Fitting a nanobody to a GST N-terminal domain

How does a binder hold a surface where oily side chains sit among polar groups that are already content in water? That is the problem posed by this site on a GST N-terminal domain-containing protein from Gammaproteobacteria. A helix presents phenylalanine, valine and isoleucine between a glutamine and an arginine, while nearby loops offer methionines, prolines and open backbone.

The target sequence: MSENYTLYQYESCPFCYRVRLFLDEAGITLQLKDTMMDQGAFVELIRGGGSPTVPCLRIEDSSGDVRWLYESLDIIKFLKERKNQGNGFVD

The starting nanobody (VHH): QLQLVESGGGLVQAGGSLRLSCTASGSVYVTGWFRQGPGKEREFVAVINLFWDFTYYVDSVKGRFTISRDNAKNTLYLQMNSLKSEDTAVYYCAALTRENMSPLYWGKGTRVTVSS

Predicted starting complex, target first:
Amino acid sequence: MSENYTLYQYESCPFCYRVRLFLDEAGITLQLKDTMMDQGAFVELIRGGGSPTVPCLRIEDSSGDVRWLYESLDIIKFLKERKNQGNGFVD
Amino acid sequence: QLQLVESGGGLVQAGGSLRLSCTASGSVYVTGWFRQGPGKEREFVAVINLFWDFTYYVDSVKGRFTISRDNAKNTLYLQMNSLKSEDTAVYYCAALTRENMSPLYWGKGTRVTVSS
Repeated sequence: MSENYTLYQYESCPFCYRVRLFLDEAGITLQLKDTMMDQGAFVELIRGGGSPTVPCLRIEDSSGDVRWLYESLDIIKFLKERKNQGNGFVD
Repeated sequence: QLQLVESGGGLVQAGGSLRLSCTASGSVYVTGWFRQGPGKEREFVAVINLFWDFTYYVDSVKGRFTISRDNAKNTLYLQMNSLKSEDTAVYYCAALTRENMSPLYWGKGTRVTVSS
């Protein structure tokens, strides 16, 4: 039905904090994975997205197709657009 | 501004070996190699994550390539053994700095050609 979101990030990253602050202010809850503390998350990011850069949003649609969206401002823009459409958020 | 300078590319016969080097102008925390073969998209090859002293390789090169680093020289290496024609590509050094994990810095690339 809706899209599933996972944010690959780590706590002390300033650009990751920008995204997390937006999520808190917007009332959005999504899965967080820590690429500094979780080696599996680091591998997932490189294998799937092709770059170790954070933050990165993993977007899985209802068909199981996966998109990897990099850059904190682009991630924020994408999530704003989905929130405005009521798509991908079920809380 | 971080600068990355690759060297060591060349022409090598299948089954042969080649060692690539990449010297960084500043501190790096995650550093590795990507490659782009003729008519192909750029693909990940190998990485060192210096936070955990952790290495990771794409499946197609496991057991044949070894990534390593000389911290004193701020130099990253890729030892490529048992080379195959499909390893022909431009190899790019890439890195993330400690202070900014967002932009991935790239070298200009070094060409590796594996003849059969």

All structures and outcomes here are computed predictions, and none has been measured. Numbering runs sequentially along each chain, without an antibody scheme. Each design mutates the parent, meaning the best design so far.

The first design, Y56F, removes a hydroxyl from a tyrosine whose contacts are unknown, since the starting nanobody cannot be placed reliably on the target. Predicted binding is essentially unchanged. The mutant's placement is also uncertain, and Y56 stays.

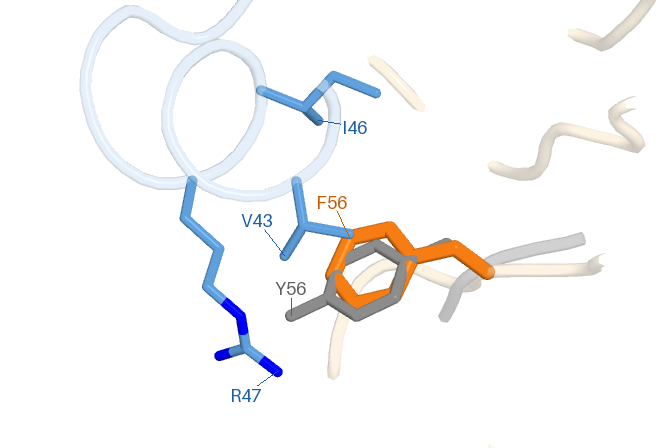
Y56F near target V43, I46 and R47, with the old side chain gray, the new one orange and target residues blue. These views use one predicted model apiece and draw its polar contacts as dashes; the text follows the consensus of the predictions, so the two can differ.

P103R replaces a proline, again with no dependable contacts to consult. The calculation strongly favors it, and it becomes the parent. The nanobody now has a defined placement, yet R103 only grazes target T53. That hardly explains the gain; perhaps removing proline lets the loop adopt a more suitable shape.

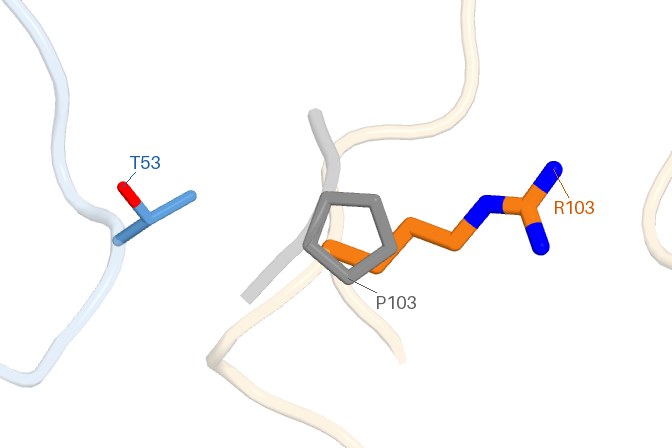
P103R beside target T53.

W52L shrinks a tryptophan that rests on target M37 and Q39. Predicted binding improves, and the mutation is kept. Leucine retains both contacts and adds target M36, which binder F51 now reaches too. A smaller nonpolar side chain probably lets this loop settle against the methionines.

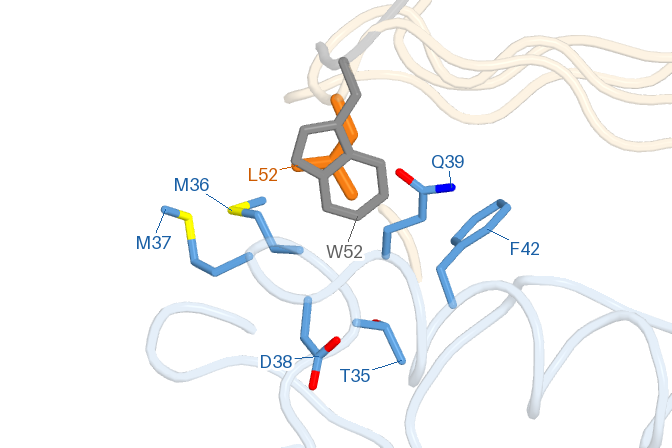
W52L among target M36, M37 and Q39.

Next, F54T is paired with S102V. Binder F54 lies against target Q39, F42 and V43, while binder S102 touches target F15 and hydrogen bonds to the backbone of target V54. The pair is strongly disfavored. Threonine contacts only Q39, with a hydrogen bond, and valine keeps F15 but loses the backbone bond. Either change could be responsible.

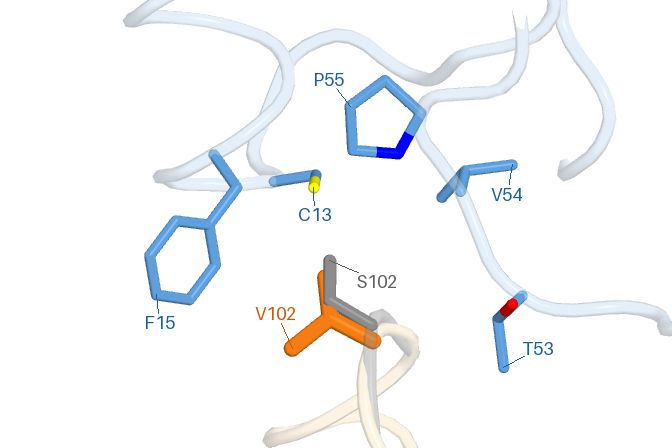
S102V with target F15 and V54.

Y29A and F51I remove two rings, the first brushing target M36 and the second resting on target M36 and M37. The calculation favors this design, so both carry forward. A29 has no lasting contact, I51 keeps M36, and binder N49 eases away from target F42. These losses do not explain the gain, and neither mutation can be credited alone.

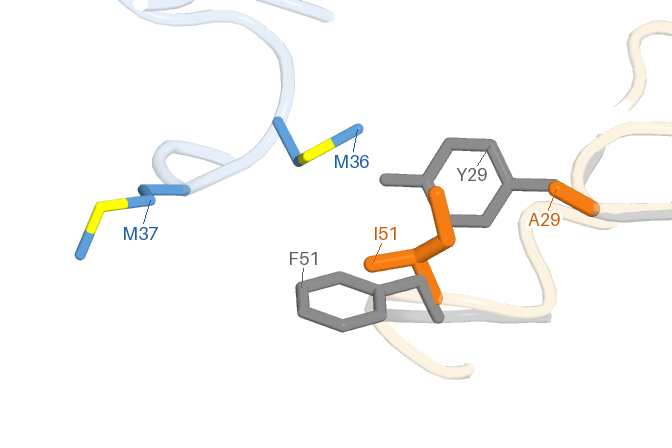
F51I and Y29A near target M36 and M37.

N49W comes with Y56V. The asparagine grazes target F42, while the tyrosine spans target V43, I46 and R47 and hydrogen bonds to that arginine. Predicted binding falls sharply. W49 reaches target T35, M36 and F42, but binder I51 and L52 lose their methionine contacts, and V56 lacks the hydrogen bond. Tryptophan may displace its neighbors, though the two effects cannot be separated.

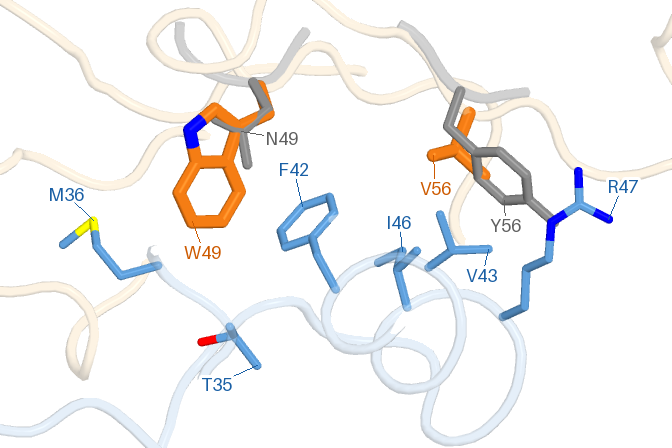
Y56V and N49W with target M36, F42, I46 and R47.

F54H puts a polar ring where phenylalanine meets target Q39, F42 and V43. The calculation strongly disfavors it. Histidine hydrogen bonds to Q39 but leaves the other two, suggesting that this bond is poor compensation for nonpolar contact with the helix.

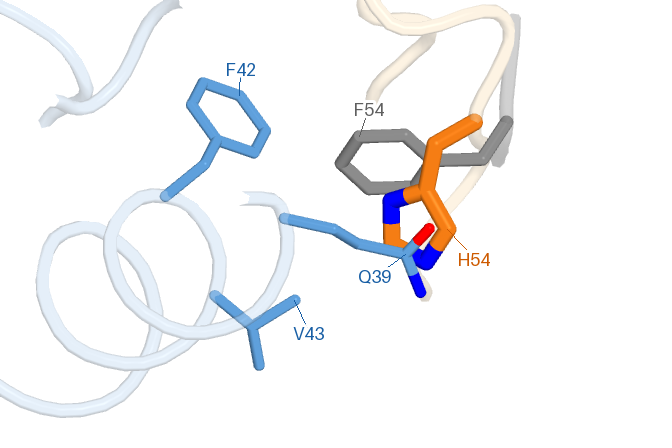
F54H beside target Q39, F42 and V43.

L52Y enlarges the leucine nestled against target M36, M37 and Q39. Predicted binding is greatly reduced. Tyrosine hydrogen bonds to the backbone of both methionines but gives up Q39, and binder F54 loses target V43. As with the original tryptophan, a large ring seems to fit less well than leucine.

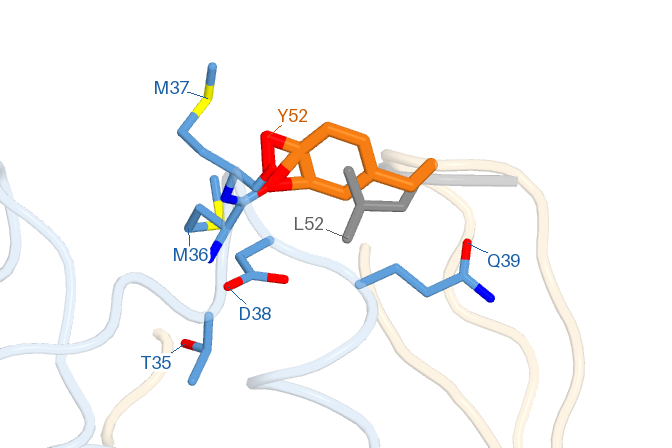
L52Y along target T35 through Q39.

F54I offers a branched hydrocarbon in place of the ring touching target Q39, F42 and V43. The calculation has no real preference, so F54 remains. Isoleucine holds Q39 and F42, and the backbone of binder L52 gains a hydrogen bond to Q39. Set beside histidine, this suggests that nonpolar contact with F42 matters more here than reaching V43.

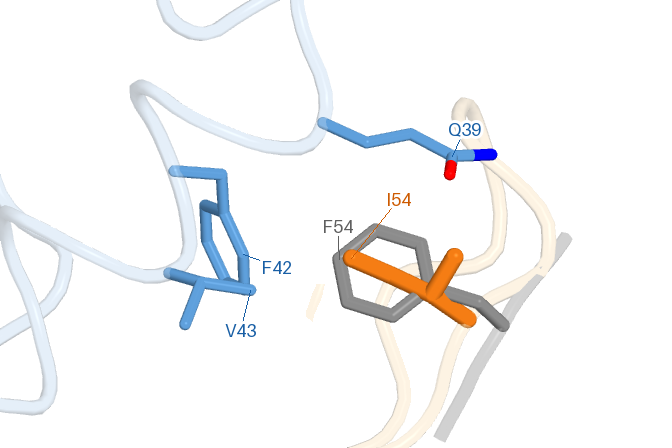
F54I facing target Q39, F42 and V43.

R98L removes the charge from a residue that only skims target Y10. Predicted binding stays level, and the parent stands. Leucine brushes target Y10 and M36, so this position probably contributes little either way.

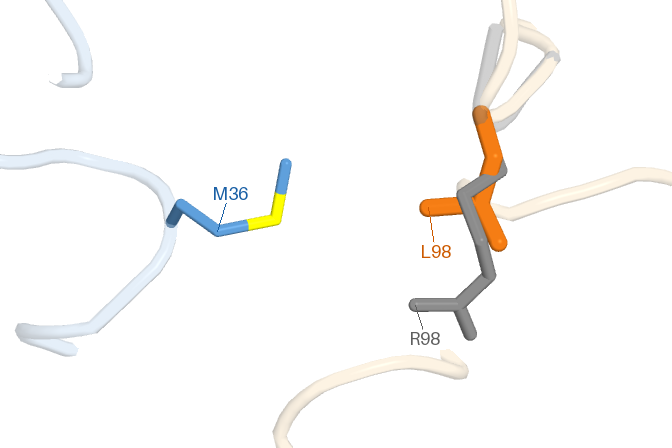
R98L near target M36.

Y56L and S102R replace the tyrosine bonded to target R47 and the serine bonded to the backbone of target V54. Together they are heavily disfavored. Leucine still touches target V43 and R47, and arginine meets target F15, but both hydrogen bonds vanish along with the tyrosine's contact with target I46. Any of these losses may contribute.

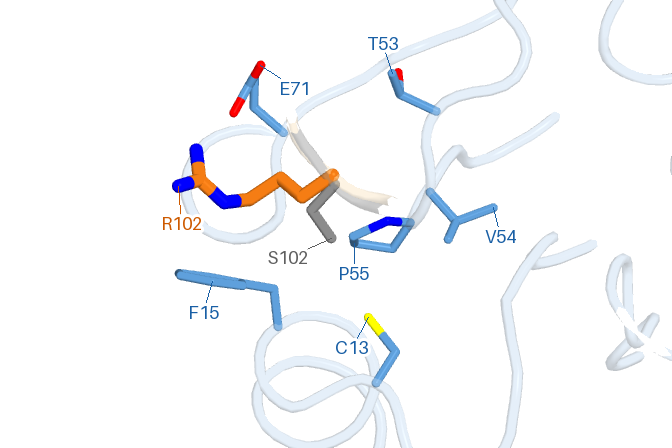
S102R with target F15, V54 and E71.

F54Y adds a hydroxyl to the ring on target Q39, F42 and V43, while L104I reshapes a leucine on target P52. Predicted binding drops steeply. All those contacts survive, and binder I104 and L96 add target T53, so the contacts offer no explanation. Burying the hydroxyl might be costly, but the design does not isolate it.

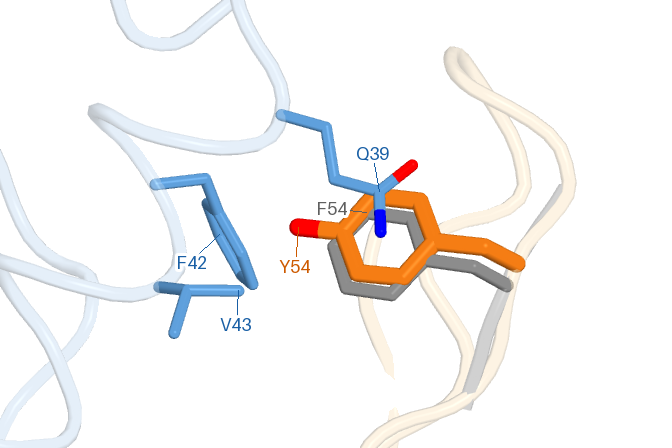
F54Y against target Q39, F42 and V43.

F54W and L104W enlarge the same two residues, on the target's helix and P52 respectively. The calculation strongly disfavors the combination. W54 keeps target Q39 and F42 and W104 keeps P52, but the nanobody shifts, separating binder V30 from target F42 and binder V47 from target I46. One or both tryptophans may be too bulky for the parent's arrangement.

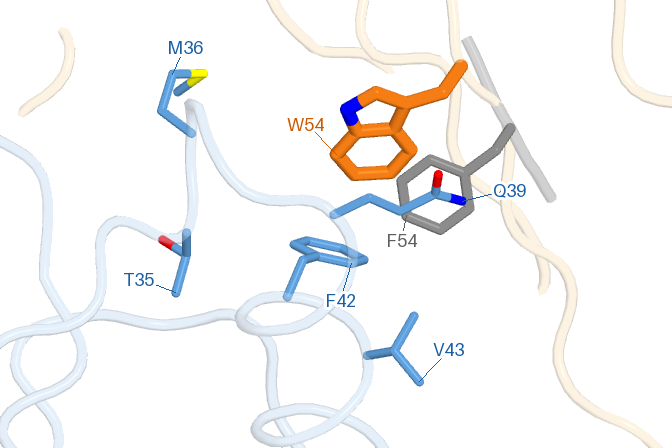
F54W with target M36, Q39, F42 and V43.

N49H and L104D alter a light contact with target F42 and a closer one with target P52. The result is a large reduction in predicted binding. Histidine rests on F42 and hydrogen bonds to the backbone of target T35, while aspartate leaves P52 for target T53. Trading the proline's oily partner for a charge is a plausible cost, though histidine may share the blame.

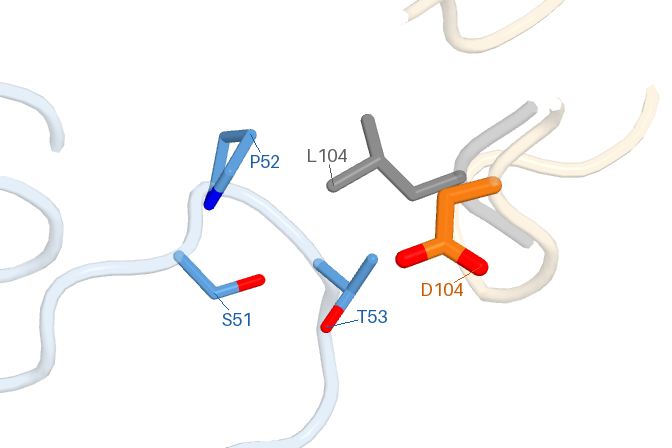
L104D beside target S51, P52 and T53.

I51V trims a carbon from the side chain touching target M36. Predicted binding is about the same, and I51 is retained. Valine still reaches the methionine, so the extra carbon appears dispensable.

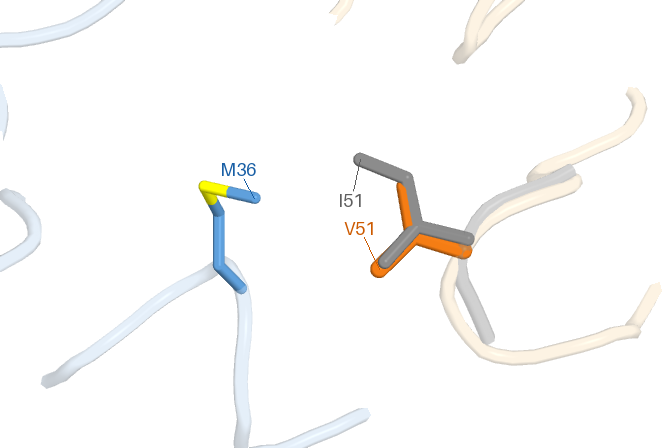
I51V next to target M36.

F54Q substitutes an amide for the ring on target Q39, F42 and V43. It is strongly disfavored by the calculation. Like histidine, glutamine hydrogen bonds to Q39 and abandons the other two, which supports the inference that this position needs a nonpolar side chain.

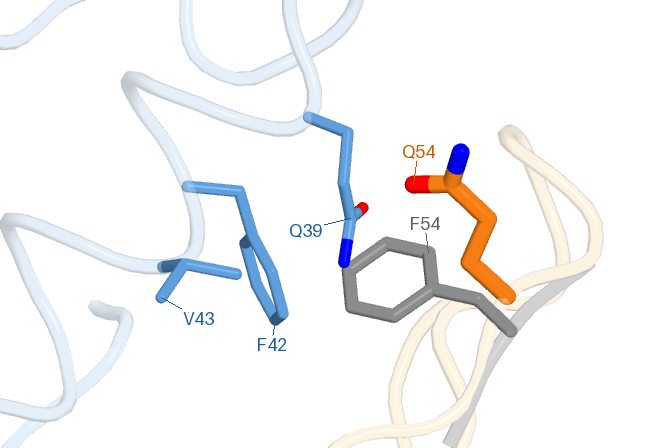
F54Q with target Q39, F42 and V43.

M101F changes a residue that lies against target Y10 and M36 and pairs backbone to backbone with target V54. Predicted binding hardly moves, leaving M101 in place. Phenylalanine preserves those interactions and adds a backbone hydrogen bond to Y10, while binder L52 loses M36. Either hydrophobic side chain seems to serve.

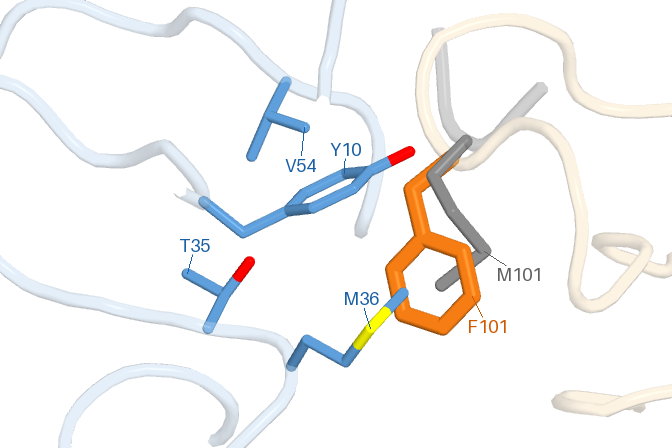
M101F among target Y10, M36 and V54.

L96F introduces a ring where leucine meets target P52. Predicted binding is much reduced. The proline contact persists, but binder M101 loses its backbone bond to target V54, and binder S102 moves from target F15 toward Y10 and P14. The added bulk probably pushes this binder loop out of register.

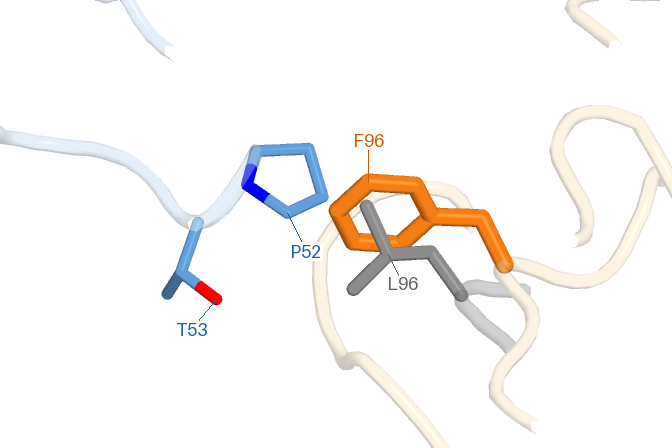
L96F beside target P52 and T53.

L52R brings a charge to the leucine's place against target M36, M37 and Q39. The calculation disfavors it by a wide margin. Arginine only skims the methionines and loses Q39, probably because its long, charged side chain is better accommodated in water.

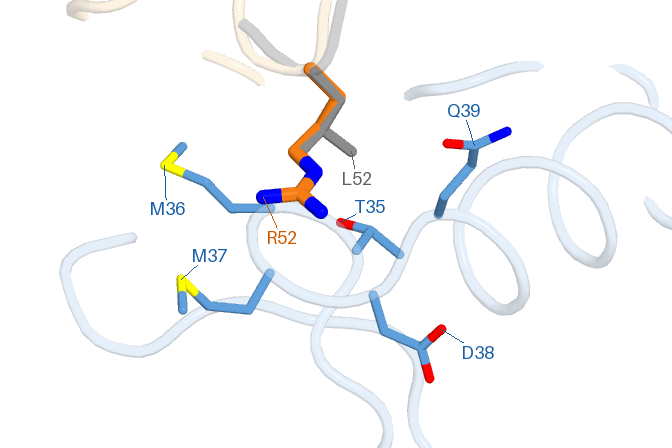
L52R near target M36, M37 and Q39.

The best design overall carries Y29A, F51I, W52L and P103R. The calculation strongly favors it over the start and models its interface with confidence.

Its sequence: QLQLVESGGGLVQAGGSLRLSCTASGSVAVTGWFRQGPGKEREFVAVINLILDFTYYVDSVKGRFTISRDNAKNTLYLQMNSLKSEDTAVYYCAALTRENMSRLYWGKGTRVTVSS

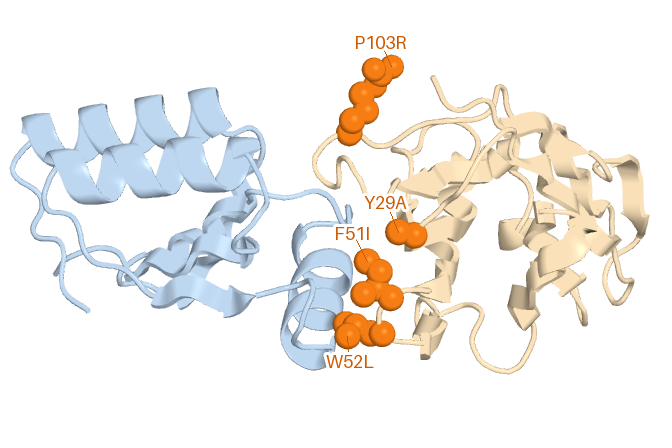
The final complex, with the target pale blue, the binder pale orange and side chains that differ from the start as orange spheres.

Against this target, the predictions favor nonpolar side chains of fitting size. The target's helix around F42 and I46 is covered by binder V30, F44, V47, F54 and Y56, with the tyrosine also bonding to target R47. Binder position 54 does best with phenylalanine or isoleucine. Target M36 and M37 suit leucine at binder position 52, supported by isoleucine or valine at 51, and target P52 is met by binder leucines 96 and 104.

In the binder's long loop, the predictions favor arginine over proline at 103 and accept methionine or phenylalanine at 101. The hydrogen bonds from binder M101 and S102 to the backbone of target V54 look worth preserving, although serine is only ever replaced alongside another mutation. The clearest things to avoid in the binder are polar side chains at 54, large rings or arginine at 52, and extra bulk at 96. In these models, a new hydrogen bond seldom makes up for disturbed nonpolar packing.